Client: The target is an EthD family reductase from an unclassified cyanobacterium. The site spans helices, strands and a loop.

Target sequence: MTVSFFAIYKVPADKAVFDAHYFGTHRQLAQAIPGLLDYRINRVVASQMGESDLHMIVELVFESHSALKAAMASPQAKVAAQDVLKFGGEVVRFYVTEPASGPVI

Starting antibody Fv: VH: QVQLVQSGAEVKKPGSSVKVSCKASGDTSRVFSFSWVRQAPGQGLEWMGGINLLLDDINYAPKFQDTVTITADKSTNTVYMEMRSLRSEDTAVYYCASNNEITENGGGLAPWGQGTLVTVSS VL: QSALTQPASVSGSPGQSITISCTGTSSDMGDDSYVSWYQQHPGKAPKLMIFDNSNRASGVSNRFSGSKSGNTASLTISGLQVEDEADYYCSSDASSSIYIVFGGGTKLTVL

The predicted pose of the binder on its target:
């Protein structure tokens, strides 16, 4: 059963500066994290009413909880985490998820 | 901000155990991890171990691996440190400290609890 | 003993600058390690002053600065004040951020 590590970003002070750093530097650092099965970057383009408080939803997929732990202990994950301070530290929240079993509808 | 409040001072006999609590209050949604650090009288700081709440990952310094158990109760925002087979040299102030968020303080520990004096004497 | 080496004591006069060193092995203090500095007044819990080698913690005076070069980190206190008299500890996240090691501590005396 796969597990996912989410980085969810609220709207930063300057979206253009955030995006330039994320796609110009941070993405490459996150891609280097070992054991990564998939890397999904989602821009928030709509919400219900008003302006969204979220800017970007990022998912890193791993084979297992053990794979996620090993990945997060790696030098590559440490470099990626430190880089978050440069563009998104004030607005990021982290979550770990598992696929839900059974019907959700 | 987050505040850490620890359980009160303890007086114990050699060979017994102690369980110290550390309760987080305030904006705890951003709390990432806890560490336990001890300080014997007139001595320096010694890292005992820590727990990462997001990964459910617990690590101990080798010296403490056989005598210390760190647990957490996320529903009450409380972390515990239990030390077994106490000796007189385990007399110390025991601190909990947290990382409010990995990106706020990096690898630095803040805030700290007030400390819990554990005295081991016969 | 402590994995990181600090001088046992340093002293300075009000208004002067002082530097406290923190040295370790390449495995404890190498390029992949990040250093923090803590101030501790008698009877009080430690207070985070510097993290990630050189970043000041929130509310910390700009008189405090940190640096790291090779296997040595330094804490510099400029414009020394009487209330800076305390014990100072360095720490490193020595093994790929699994655990933390502390220095032995330095007693700063302000004369």

Consultant: All structures and binding outcomes here are computed, not measured. Numbering is sequential along each chain. Binder residues carry VH or VL, and the others belong to the target. Each trial is compared with the parent, the best design so far.

Client: VH L55 rests against L68 and M72. Could VH L55M boost binding?

Consultant: No, it is predicted to reduce binding sharply. No reliable bound structure emerges. Perhaps this helical patch fits branched leucine better than the longer, more flexible methionine.

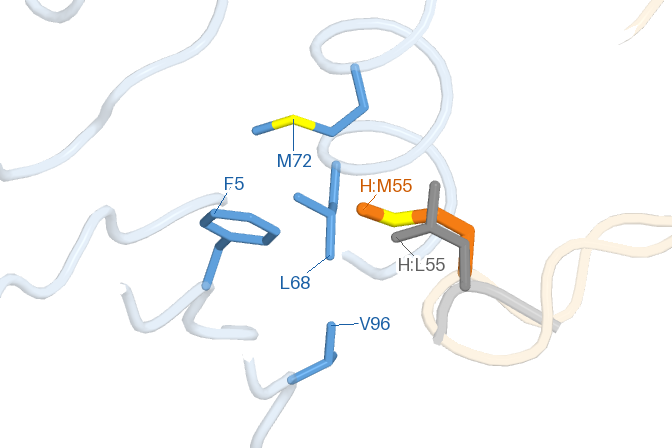
VH L55M, with the old side chain gray, the new one orange, and target F5, L68, M72 and V96 blue. In every panel, a dashed line is a polar contact in that particular model; the description keeps to bonds found in a majority of the models.

Client: VL D52, in CDR-L2, grazes Q82 and L85. Can VL D52Y out-bind the parent?

Consultant: Yes, it is predicted to. Tyrosine settles against both residues, and its ring probably covers the nonpolar L85 better than a short carboxylate can. This becomes the parent.

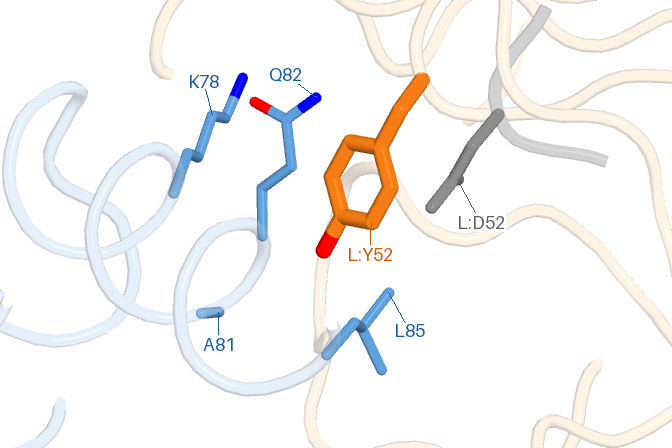
VL D52Y with target K78, A81, Q82 and L85.

Client: VH D27, in CDR-H1, forms a salt bridge with R93. Is binding lower or higher after VH D27S?

Consultant: Neither; predicted binding is essentially the same. Serine makes no lasting contact, so the bridge apparently adds little. The parent stays.

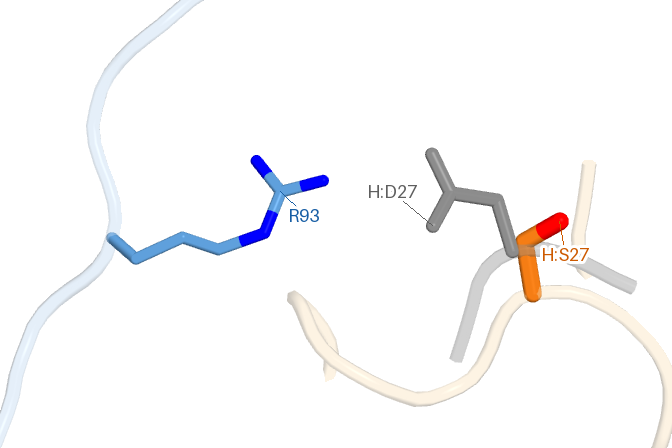
VH D27S with target R93.

Client: VH S29 hydrogen-bonds to R93. What is the impact of VH S29Q?

Consultant: Modelled binding strength is unaffected. Glutamine only brushes R93 and Y95, while VH R30 gains a hydrogen bond to the E90 backbone, possibly compensating. The change is not kept.

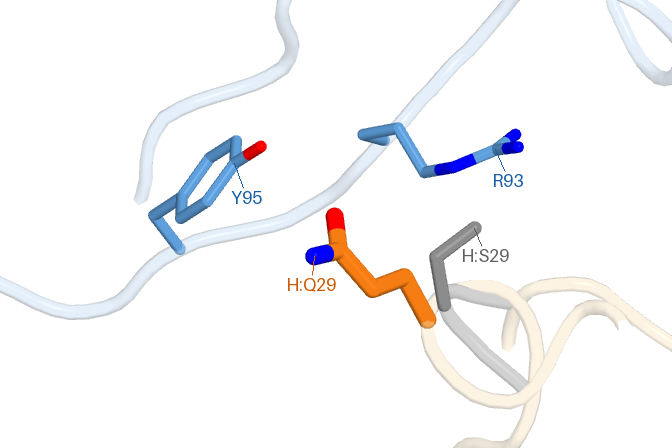
VH S29Q with target R93 and Y95.

Client: VH D56, in CDR-H2, has a backbone hydrogen bond with K69. Would VH D56R strengthen the grip?

Consultant: No, the predicted grip is far weaker, with no dependable bound arrangement. A long, positive side chain near K69 may bring repulsion or crowding.

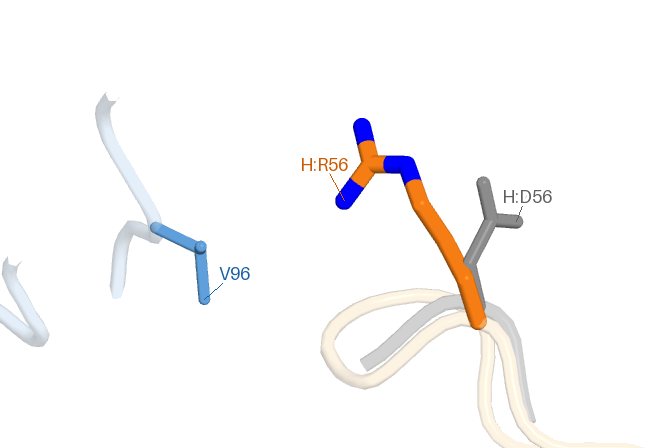
VH D56R laid onto the parent's pose, with target V96.

Client: VH S29 bonds to R93, and VL D93, in CDR-L3, forms a salt bridge with K78. Could VH S29G + VL D93T boost binding?

Consultant: No, the pair is expected to reduce binding. Glycine hardly reaches R93, and the bridge disappears. VH L54 also loses F5, VL D32 loses P75, and VL Y34 loses its hydrogen bond to Q82. Since VH S29Q gives up the R93 bond at no predicted cost, the lost bridge is a plausible cause, though glycine could also loosen its loop.

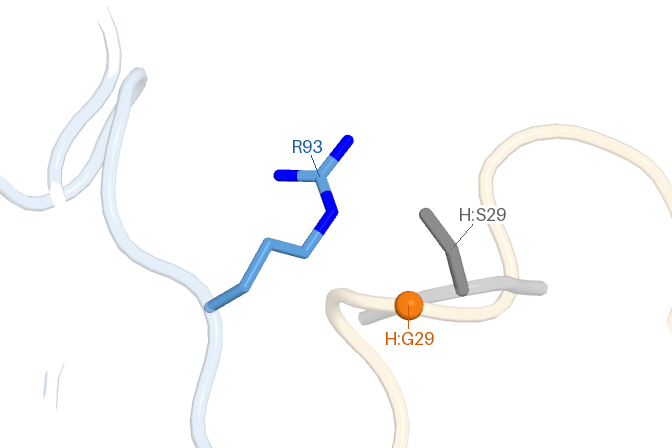
VH S29G with target R93.

Client: Again at VH S29, with its bond to R93, can VH S29T out-bind the parent?

Consultant: No, it ties in the prediction. Threonine preserves the hydroxyl and the bond, and its extra methyl seems to add nothing. Serine stays.

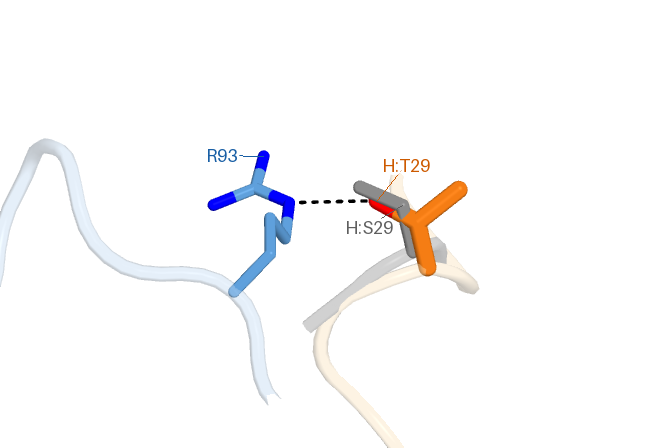
VH S29T with target R93.

Client: VL Y34 lies against K78 and Q82, hydrogen-bonding to the latter, while VL Y52 covers Q82 and L85. Is binding lower or higher after VL Y34A + VL Y52R?

Consultant: Much lower, as computed, and the binder has no convincing placement. Removing both rings probably strips packing from this helix, but neither change can be blamed alone.

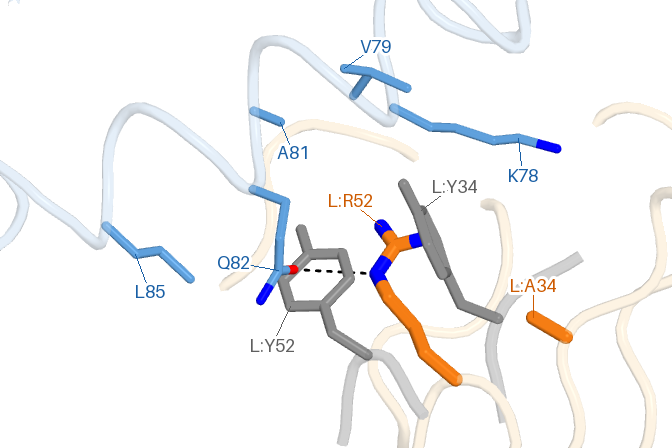
VL Y34A + VL Y52R with target K78, V79, A81, Q82 and L85.

Client: VH D57 leans on K69. What does VH D57N do to binding strength?

Consultant: Predicted strength decreases. Asparagine holds no stable contact. It is similar in size but neutral, suggesting that the negative charge near K69 matters.

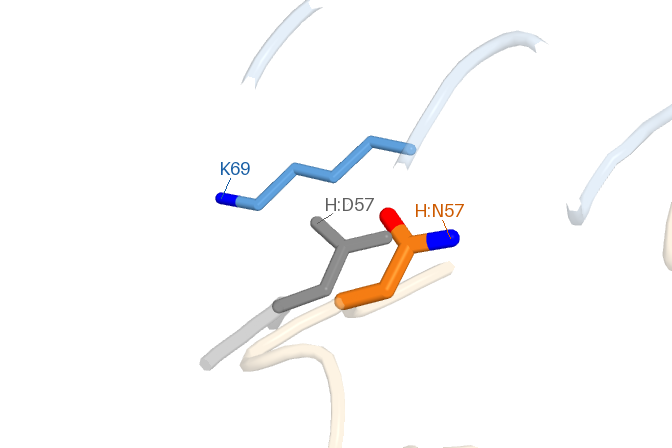
VH D57N with target K69.

Client: VH L54 sits on the strand residues F5, F94, Y95 and V96, and VL Y34 holds K78 and Q82. Would VH L54Q + VL Y34S strengthen the grip?

Consultant: No, it is expected to weaken the grip greatly. There is no trustworthy complex to inspect. Both polar replacements plausibly sacrifice packing, though their effects cannot be separated.

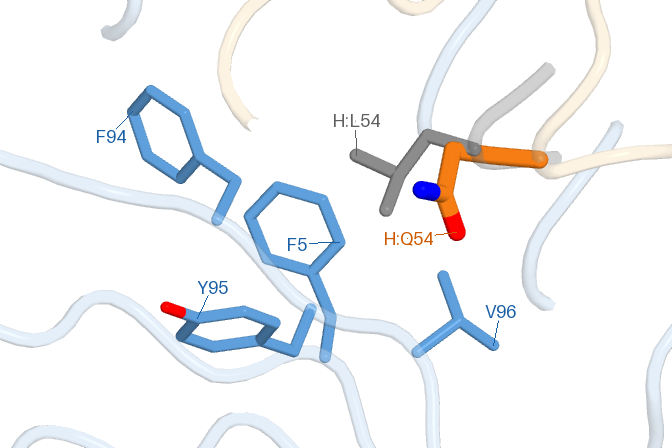
VH L54Q with target F5, F94, Y95 and V96.

Client: In CDR-H3, VH I102 contacts A81 and F94, while VH E104 skims M72. Could VH I102F + VH E104L boost binding?

Consultant: Yes, it is predicted to. Phenylalanine meets L85 and E90, while leucine takes over A81 and F94 and adds F5. VH S29 gains packing against R93 and VH R30 bonds to the E90 backbone, although VH F32 leaves F94. Replacing a charge with leucine probably suits this hydrophobic patch, but the credit belongs to the pair. Both enter the parent.

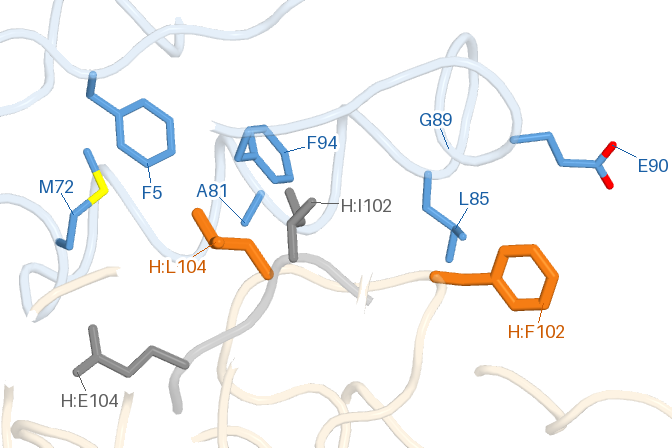
VH I102F + VH E104L, the old binder laid onto the new pose, with target F5, M72, A81, L85, E90 and F94.

Client: VH L104 now touches F5, A81 and F94. VL D32 touches P75 and has a backbone hydrogen bond with K78. Can VH L104W + VL D32T out-bind the parent?

Consultant: No, the prediction is a tie. Tryptophan adds M72 and A77, and threonine keeps aspartate's contacts. The wider contact brings no evident gain, and the parent stands.

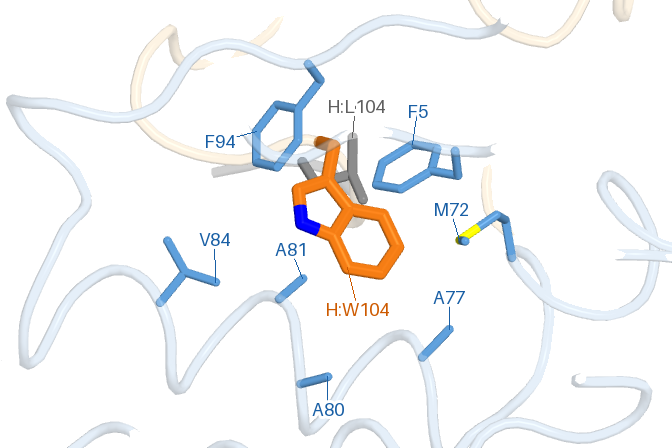
VH L104W with target F5, M72, A77, A81 and F94.

Client: VH N105 hydrogen-bonds to the M72 backbone. Is binding lower or higher after VH N105L?

Consultant: Higher, by prediction. Leucine nestles among M72, A77 and A81. VL D93 gains packing against K78, while VH S29 loses its packing against R93. Burying nonpolar helix surface probably outweighs the lost hydrogen bond. This change is carried forward.

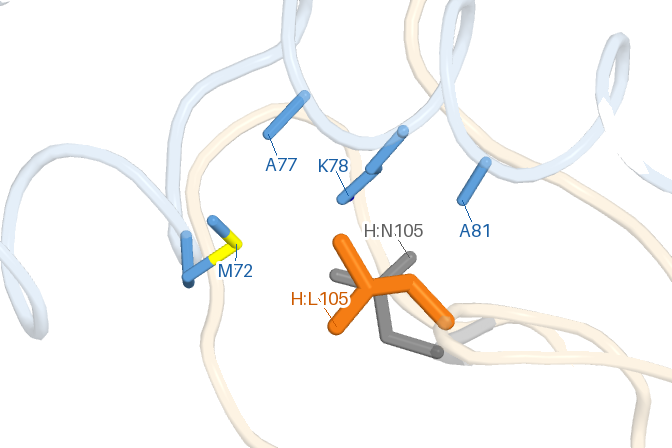
VH N105L with target M72, A77, K78 and A81.

Client: VH D56 has its backbone bond with K69, and VL D32 contacts P75 and K78. What is the impact of VH D56Q + VL D32Y?

Consultant: Computed binding strength is about the same. Glutamine only grazes H65 and K69, while tyrosine keeps the old contacts and adds V79. VL Y34 gains a bond to the K78 backbone, and VL D93 loses its packing against K78. Gains and losses may cancel, and neither change is kept.

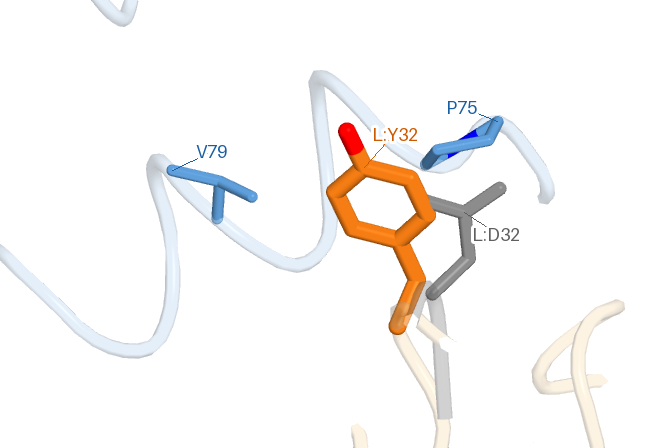
VL D32Y with target P75 and V79.

Client: Neither VH N52 nor VL Y99 touches the target consistently. Would VH N52Y + VL Y99I strengthen the grip?

Consultant: No, it weakens the modelled grip. Neither replacement makes lasting contact, although VH F32, VH L54 and VH F102 pick up F94, F5 and G89, respectively. The contacts do not explain the loss.

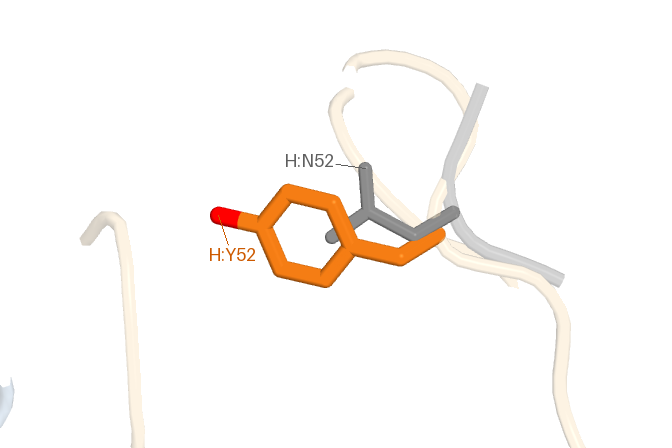
VH N52Y, with no target residue close enough to draw.

Client: Which design is best overall?

Consultant: The one with VL D52Y + VH I102F + VH E104L + VH N105L. It is predicted to bind far better than the start, with a confidently modelled interface.

Its sequence: VH: QVQLVQSGAEVKKPGSSVKVSCKASGDTSRVFSFSWVRQAPGQGLEWMGGINLLLDDINYAPKFQDTVTITADKSTNTVYMEMRSLRSEDTAVYYCASNNEFTLLGGGLAPWGQGTLVTVSS VL: QSALTQPASVSGSPGQSITISCTGTSSDMGDDSYVSWYQQHPGKAPKLMIFYNSNRASGVSNRFSGSKSGNTASLTISGLQVEDEADYYCSSDASSSIYIVFGGGTKLTVL

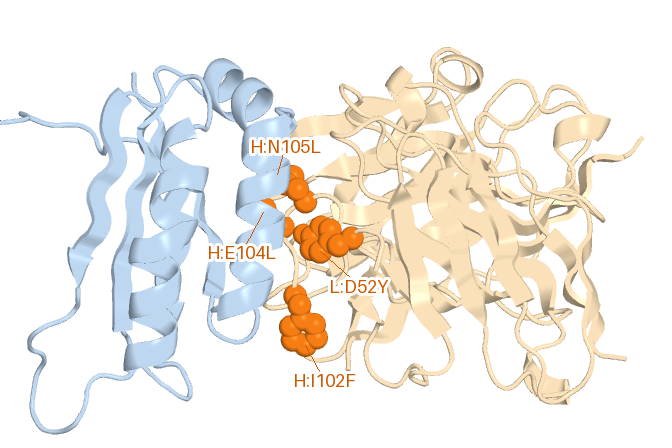
The final complex, target pale blue and binder pale orange, with side chains that differ from the start as orange spheres.

Client: What does this target want from a binder?

Consultant: The predictions favor a hydrophobic center: VH L54 on F94, Y95 and V96, VH L55 on L68 and M72, VH L104 on F5 and F94, and VH L105 on M72, A77 and A81, with VH F102 beside E90. They also favor aromatic rings at VL Y34 and VL Y52 along the helix from K78 to L85, and acidic side chains at VH D57 near K69 and probably VL D93 near K78.

VH D27 and VH S29 tolerate the polar replacements tried, and extra bulk at VH L104 shows no predicted benefit. Avoid methionine at VH L55, arginine at VH D56, and paired changes that remove VL Y34 along with VL Y52 or VH L54. Even residues without direct contacts, such as VH N52 and VL Y99, may be costly to change together.